# Shaping a minibinder against LppI

The target is lipoprotein LppI from Mycobacteroides.

Target sequence: MRKTFAYSSATVLVVAALIACTPPDRAAAEPAGFPDLNAYSEVSVDQYVSAAGRGMTSVFFSTAEGVNCGFGHPANPDGRNQLIQCWGPLPGLQDIAAEGSGPCDAGTVNQFGTKYAIGHTKGACKDNRPTSKVLSPGQKVSYGNVTCGVGDGGSVACIERVNPERGFVLQPSGSFAF

Starting binder sequence: MDLNKPFTLDEMLDVIDEYIKDPEEKEYLERVAFIQSIAYENGFVESFNVSVILSFYKKYRKERGK

This is the structural model for those sequences.
């Protein structure tokens, strides 16, 4: 009869008490996969501002790939919505059900209350040239409570720093809103 | 009215002001109209009309529990 050695359970769990040593709560509202915008270079918002009647000011930027985004004039500190919107050949729409039919994909980002939503449409192919000043990979722009950054491959990440924080990431691996 | 008639920003703001009485809803739709009108002028979207604004309004109300 072979003797079975009971391996000592010396792998005693030293677990869980270290959760309190996790990184600061500052990024807790941002989901996993949101880029570190502190690594991006801030550009002057003045180059991206459009003014219109009734005291409304907006920021518009494009990626080189022709994704076009805008957001409204600064909300007051109490978290008014600046309404980030994007249009164009958004990356990462594969997991978002398409509406319509046609040979070309397009996407949108809109806000309809407290959440951003990413839409996917199929339709006629469009010229995807940038129509606003380009925000280049590694750059970010801020206005009021909103910061948007552009990453490699024309990815776009925007966050509106209100309570709760909200935003989105547009990227080839899969786009999402929060 | 013809929901697909092209509108200017000022025409759209007047329609919103006439039909939307809740100040919070009015402010939301005015911001949408402003950004959508600029998106239309820059070729980002194909249309700027009442149908577009109604689409935002319906989804806005749905998100707020109507």
């Amino acid at each position: 009869m072979r003797k079975t050695f009971a391996y000592s359970s010396a792998t005693v769990l030293v677990v869980a008490a270290l959760i309190a040593c996790t990184p600061p709560d500052r990024a807790a509202a941002e989901p996993a996969g949101f880029p570190d915008l502190n690594a991006y270079s801030e550009v002057s918002v003045d180059q991206y501002v459009s003014a219109a009647g009734r005291g409304m000011t907006s920021v518009f930027f494009s990626t080189a790939e022709g994704v076009n985004c805008g957001f409204g004039h600064p909300a007051n500190p109490d978290g008014r919505n600046q309404l980030i919107q994007c249009w164009g050949p958004l990356p990462g729409l594969q997991d978002i059900a398409a509406e319509g039919s046609g040979p070309c994909d397009a996407g949108t980002v809109n806000q309809f209350g407290t959440k951003y939503a990413i839409g996917h449409t199929k339709g006629a192919c469009k010229d995807n040239r940038p129509t606003s000043k380009v925000l280049s990979p590694g750059q970010k722009v801020s206005y009021g409570n909103v910061t948007c950054g552009v990453g490699d491959g024309g990815s776009v990440a925007c966050i509106e720093r209100v309570n709760p924080e909200r935003g989105f990431v547009l990227q080839p691996s899969g786009s999402f809103a929060f | 009215m013809d929901l697909n008639k092209p509108f200017t920003l000022d025409e759209m703001l007047d329609v919103i002001d006439e039909y939307i009485k809740d100040p919070e809803e009015k402010e939301y739709l005015e911001r949408v109209a402003f950004i959508q009108s600029i998106a239309y002028e820059n070729g980002f979207v194909e249309s700027f009309n009442v149908s577009v604004i109604l689409s935002f309004y319906k989804k806005y109300r749905k998100e707020r529990g109507k």

All structures here are computational predictions, and all outcomes are calculated from their interfaces rather than measured.

## The binder's second and third helices and the loop between them

Problem: What does methionine in place of Tyr28 do in the binder's second helix?

Solution: Predicted binding is about level, so the starting design remains the reference, the best design so far, on which each variant is built and judged. Methionine keeps tyrosine's contact with target Leu83 but loses its hydrogen bond to the Gln111 backbone, which suggests that bond is dispensable.

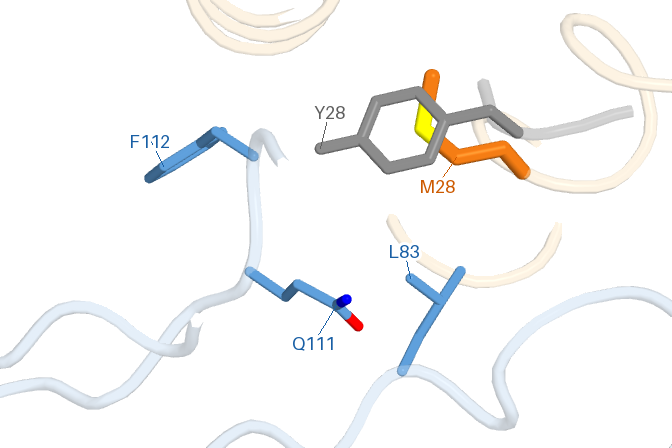
Methionine in place of Tyr28 near target Leu83 and Gln111, with the old side chain gray, the new one orange and target residues blue. Only one of the repeated predictions is pictured each time, with dashes for its possible hydrogen bonds; only those that persist from model to model count as bonds in the text.

Problem: How does tyrosine in place of Phe44 fare in the binder's loop?

Solution: The modelled interface is about as good, and the reference stands. Tyrosine stays against target Asn68 and Trp87, reaches Gly88, and hydrogen bonds to Asn68 and the Arg129 backbone. Losing contact with target Phe60 and Thr131 may offset these additions.

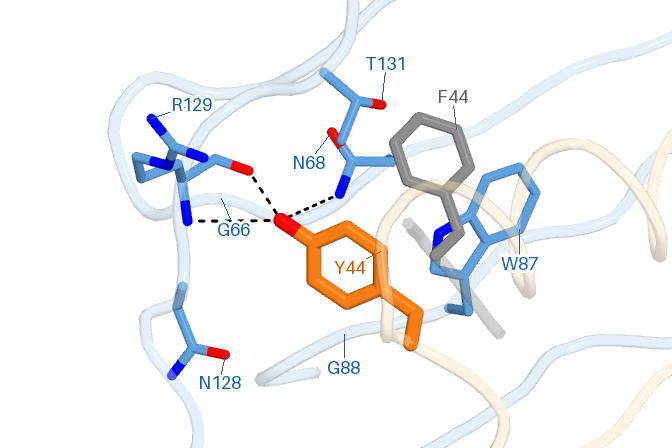
Tyrosine in place of Phe44, with target Asn68, Trp87 and Arg129.

Problem: What follows from phenylalanine in place of Tyr60 in the binder's third helix?

Solution: Predicted binding hardly moves, so tyrosine stays. Either ring rests against target Gly113, and the hydroxyl appears to add little.

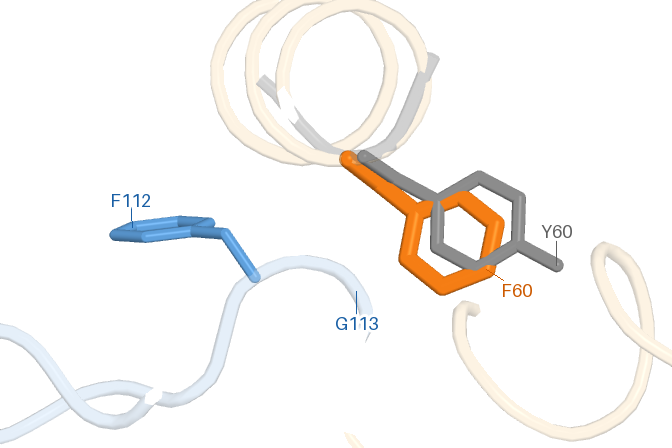
Phenylalanine in place of Tyr60, beside target Phe112 and Gly113.

Problem: Back in the second helix, what comes of tyrosine in place of binder Val32?

Solution: There is no clear predicted gain or loss, and valine is retained. Valine only grazes target Leu83, whereas tyrosine reaches Gln85. Other contacts come and go, including the loss of binder Tyr28's hydrogen bond, so the changes may cancel.

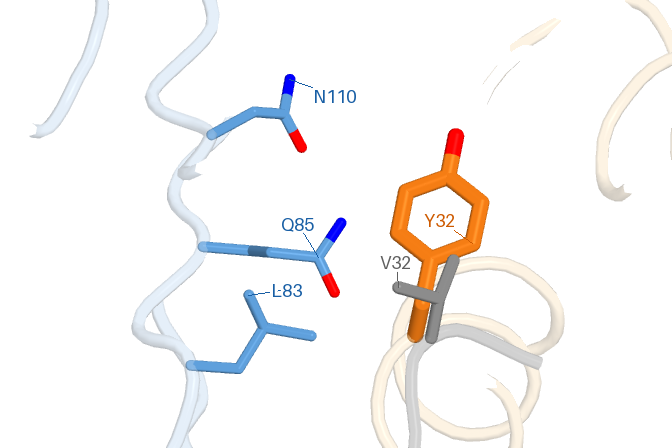
Tyrosine in place of Val32, with target Leu83 and Gln85.

Problem: What about tyrosine in place of Glu63 in the binder's third helix?

Solution: This variant is predicted to bind much like the reference and is set aside. Both side chains touch target Phe112, so an aromatic ring seems to offer no advantage here.

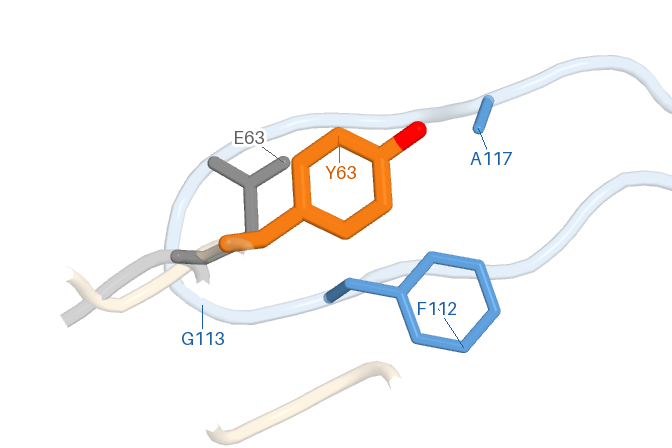
Tyrosine in place of Glu63, near target Phe112 and Gly113.

## The target's strands and neighbouring loops

Problem: What happens with glutamate in place of Phe34 in the binder's second helix?

Solution: The variant is predicted to bind far better and becomes the reference. Phenylalanine lay against target Ala52, Met56 and Ser58. Glutamate keeps the Met56 contact while hydrogen bonding to Ser58 and to both the side chain and backbone of His73. Its carboxylate probably satisfies polar groups that the ring could not. Binder Arg31 also gains a hydrogen bond to target His73, and binder Leu9 meets target Ala52.

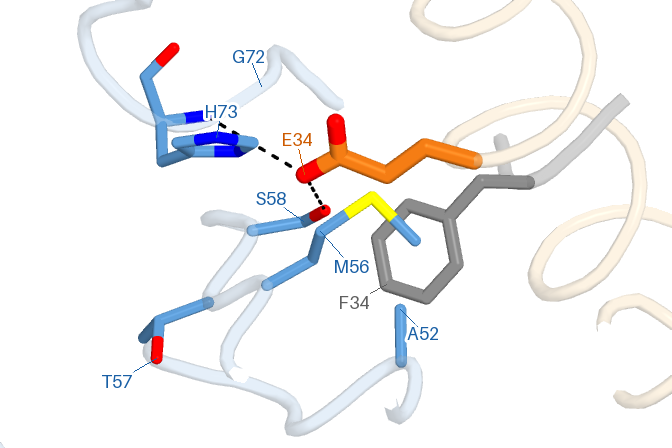
Glutamate in place of Phe34, with target Met56, Ser58 and His73.

Problem: Along the same binder helix, how does tyrosine in place of Gln36 perform?

Solution: The modelled interface deteriorates, so glutamine stays. Tyrosine trades a hydrogen bond to target Gln85 for contact with Trp87. Meanwhile binder Ile35 loses its own Trp87 contact, and binder Glu34 its bond to the target's His73 backbone. The bulky ring may unsettle its neighbours.

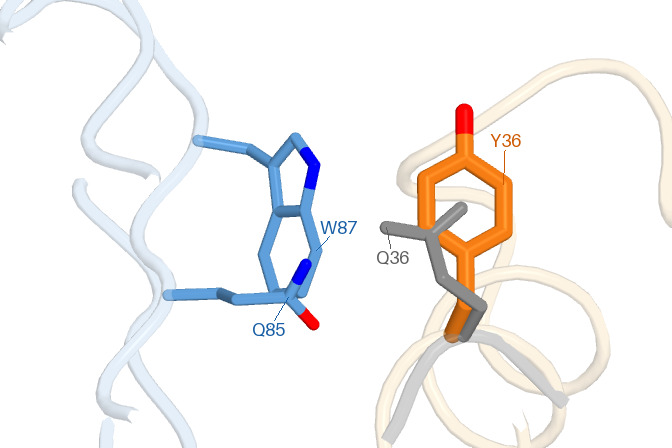
Tyrosine in place of Gln36, beside target Gln85 and Trp87.

Problem: What is the effect of glutamine in place of Lys59 in the binder's third helix?

Solution: A large predicted loss follows, and lysine is kept. Both residues touch target Phe112, so local contacts do not explain it. Farther away, binder Ile38 gains contacts while the first helix loses several with target Ala52 and Arg54, suggesting that the binder sits differently.

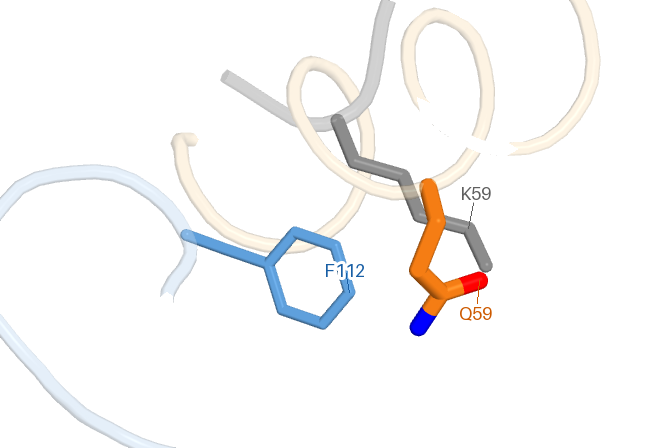
Glutamine in place of Lys59, next to target Phe112.

Problem: In the binder's loop, what does alanine in place of Val45 do?

Solution: It is predicted to bind far worse, leaving the reference unchanged. Valine leans on target Trp87, while alanine makes no consistent target contact. The branched hydrophobic side chain probably supplies the reach needed to cover the indole ring. Binder Glu34 also loses its bond to the target's His73 backbone.

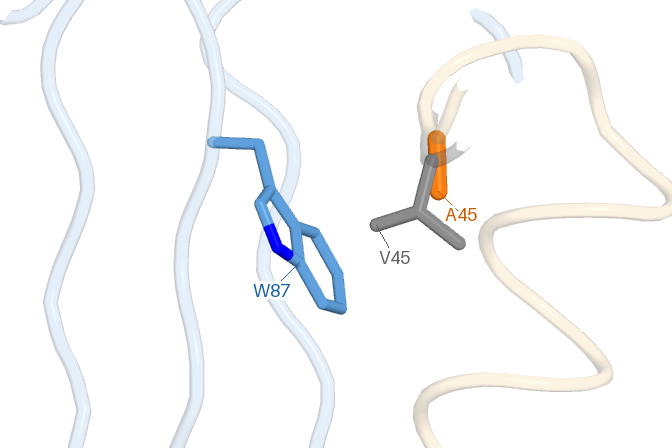
Alanine in place of Val45, with target Trp87.

Problem: How does the binder's second helix take phenylalanine in place of Tyr28?

Solution: The predicted loss is large, and tyrosine stays. Tyrosine touches target Leu83 and bonds to the Gln111 backbone, but this variant cannot be placed reliably on the target, so its contacts are unknown. The missing hydroxyl alone is a doubtful explanation, since methionine was tolerated in the starting design.

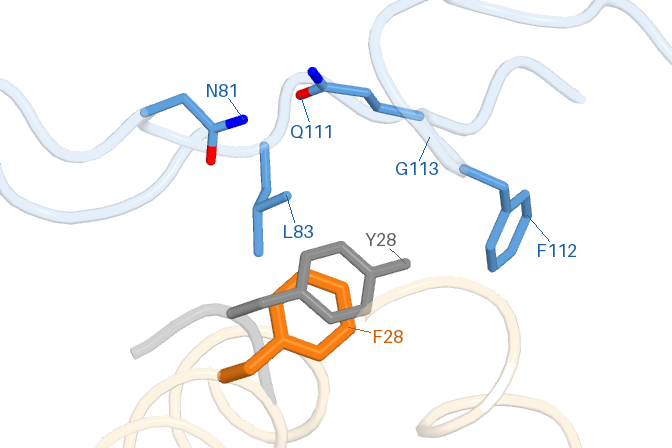
Phenylalanine in place of Tyr28, with target Leu83, Gln111 and Phe112.

Problem: What results from tyrosine in place of Glu34 in that binder helix?

Solution: The modelled interface deteriorates sharply, so glutamate remains. Tyrosine contacts target Ala52, Met56, Ser58 and Phe60 but lacks glutamate's hydrogen bonds, and binder Arg31 loses its bond to target His73. As with phenylalanine, aromatic packing seems a poor replacement for this polar network.

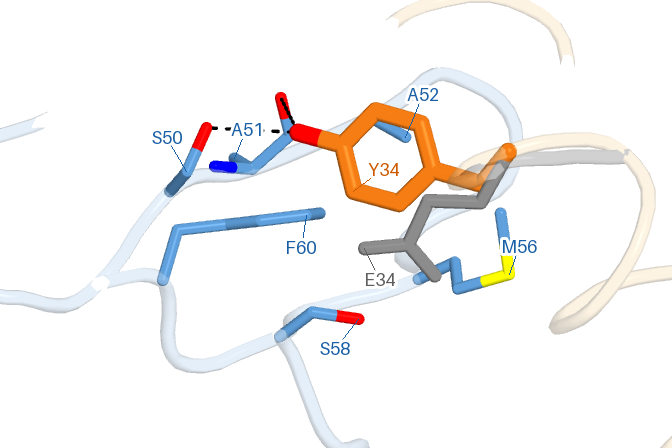
Tyrosine in place of Glu34 near target Ala52, Met56, Ser58 and Phe60, with the old binder overlaid on the new pose.

Problem: At the end of the binder's second helix, what does arginine in place of Asn42 bring?

Solution: It brings a predicted gain and joins Glu34 in the reference. Asparagine only brushed target Thr131 and Ser132. Arginine hydrogen bonds to target Ser50 and Ser132 and lies against Phe60, probably because its longer chain carries hydrogen bond donors within reach of the serines.

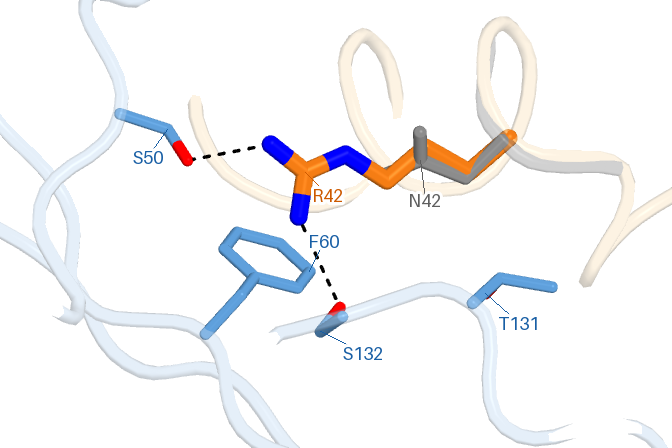
Arginine in place of Asn42, with target Ser50, Phe60 and Ser132.

## Around target Asn81, His73 and Arg54

Problem: How does asparagine in place of Arg31 fare in the binder's second helix?

Solution: Predicted binding is essentially unchanged, and arginine stays. Asparagine keeps the hydrogen bond to the target's Asn81 backbone and the contact with Leu83, but gives up Gly72, His73 and Gln82. A salt bridge from binder Glu46 to target Lys126 also disappears, apparently at little cost.

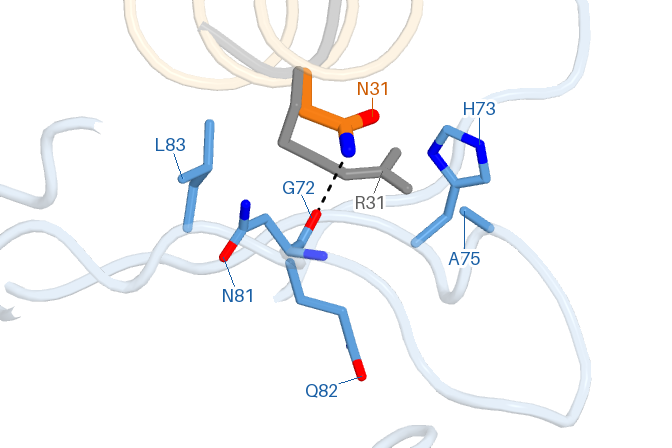
Asparagine in place of Arg31, near target His73, Asn81 and Leu83.

Problem: And what of glutamine in place of binder Arg31?

Solution: The modelled interface holds steady, as does the reference. Glutamine hydrogen bonds to the target backbone at His73, Asn81 and Leu83, while binder Glu46 again loses its salt bridge. All the residues tried here touch Leu83 and bond to Asn81, which may be what matters.

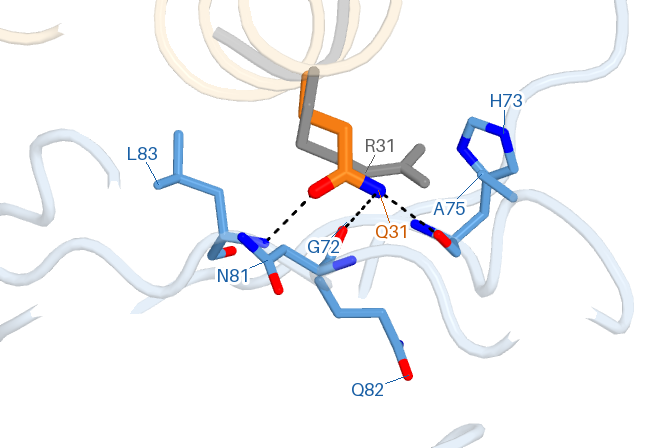
Glutamine in place of Arg31, with target His73, Asn81 and Leu83.

Problem: In the binder's first helix, what follows from asparagine in place of Asp10?

Solution: The variant is predicted to bind about equally well and is not carried forward. A salt bridge with target Arg54 gives way to a hydrogen bond and packing, while the bond from the binder's backbone persists. A neutral polar partner seems sufficient here.

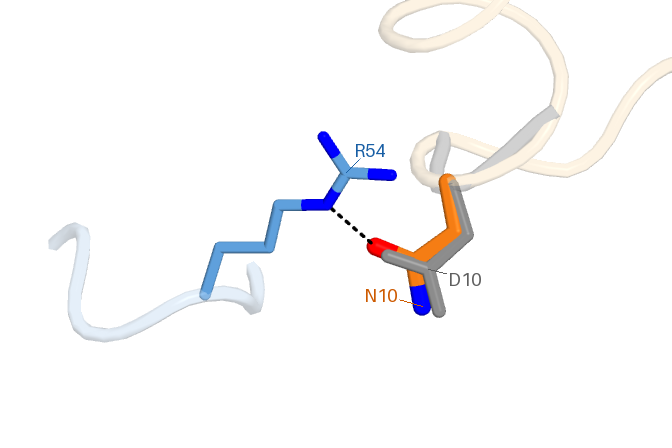
Asparagine in place of Asp10, beside target Arg54.

Problem: What happens with lysine in place of Glu34 in the binder's second helix?

Solution: This substitution gives a predicted loss, so glutamate is kept. Lysine still touches target Met56 but loses the Gly72 contact and the hydrogen bonds to Ser58 and His73. Its charged amine cannot accept hydrogen bonds, a likely shortcoming at this site.

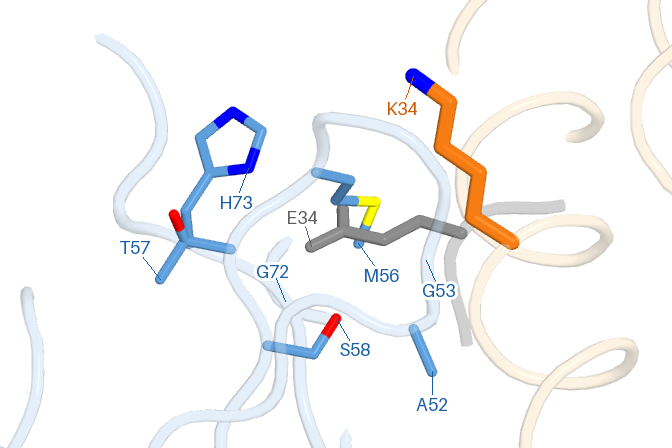
Lysine in place of Glu34, with target Met56, Ser58 and His73.

## Around target Trp87 and Gln85

Problem: What comes of isoleucine in place of Phe44 in the binder's loop?

Solution: The modelled interface improves, making this variant the reference. Isoleucine touches the same target residues as phenylalanine: Phe60, Asn68, Trp87 and Thr131. Elsewhere, binder Tyr28 gains contact with target Phe112, while binder Ile35 and Arg42 lose some packing. A smaller, branched side chain may fit more comfortably, but the contacts do not settle the cause.

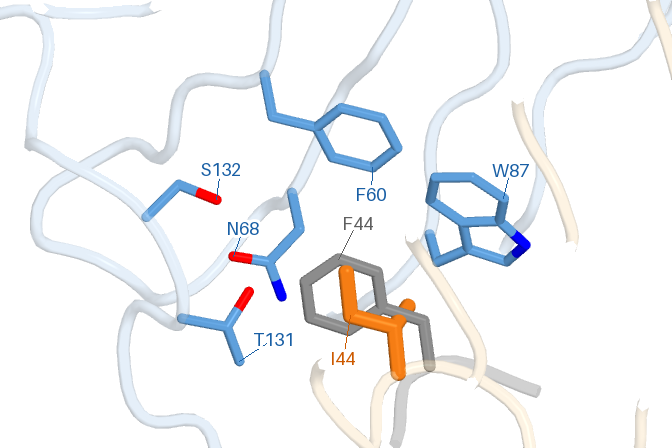
Isoleucine in place of Phe44, among target Phe60, Asn68, Trp87 and Thr131.

Problem: How does methionine in place of Val32 perform in the binder's second helix?

Solution: Predicted binding stays about the same, and valine remains. Methionine touches target Gln85 instead of Leu83, while binder Ile35 picks up contact with Leu83, which looks like an even exchange.

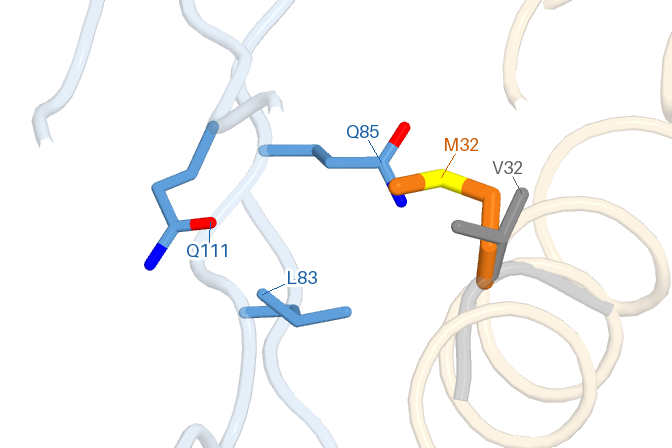
Methionine in place of Val32, near target Leu83 and Gln85.

## The whole interface

The best design overall carries glutamate in place of Phe34, arginine in place of Asn42 and isoleucine in place of Phe44. Its interface is modelled with confidence, and it is predicted to bind far better than the start.

Final binder sequence: MDLNKPFTLDEMLDVIDEYIKDPEEKEYLERVAEIQSIAYERGIVESFNVSVILSFYKKYRKERGK

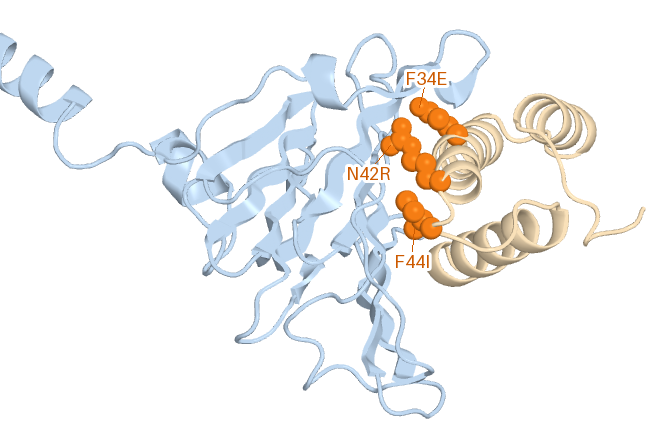
The final complex, with the target pale blue, the binder pale orange and the side chains that differ from the start as orange spheres.

The predictions favor a binder whose second helix combines hydrophobic packing with well-placed polar groups. Binder position 34 does best with a carboxylate facing target Ser58 and His73, and position 42 with a long donor reaching target Ser50 and Ser132. Between them, binder Ile35, Ile38 and Ala39 cover the surface around target Phe60 and Trp87, though their roles go untested. In the binder's loop, branched hydrophobic residues are favored at 44 and 45, against target Trp87.

On the flanks, the binder's first helix meets target Arg54 and its third meets Phe112 and Gly113. Binder positions 10, 31, 32, 60 and 63 tolerate the alternatives tried, with no clear predicted gain. The binder substitutions that the predictions disfavor are an aromatic ring or lysine at 34, tyrosine at 36 and alanine at 45, along with, for less certain reasons, glutamine at 59 and phenylalanine at 28.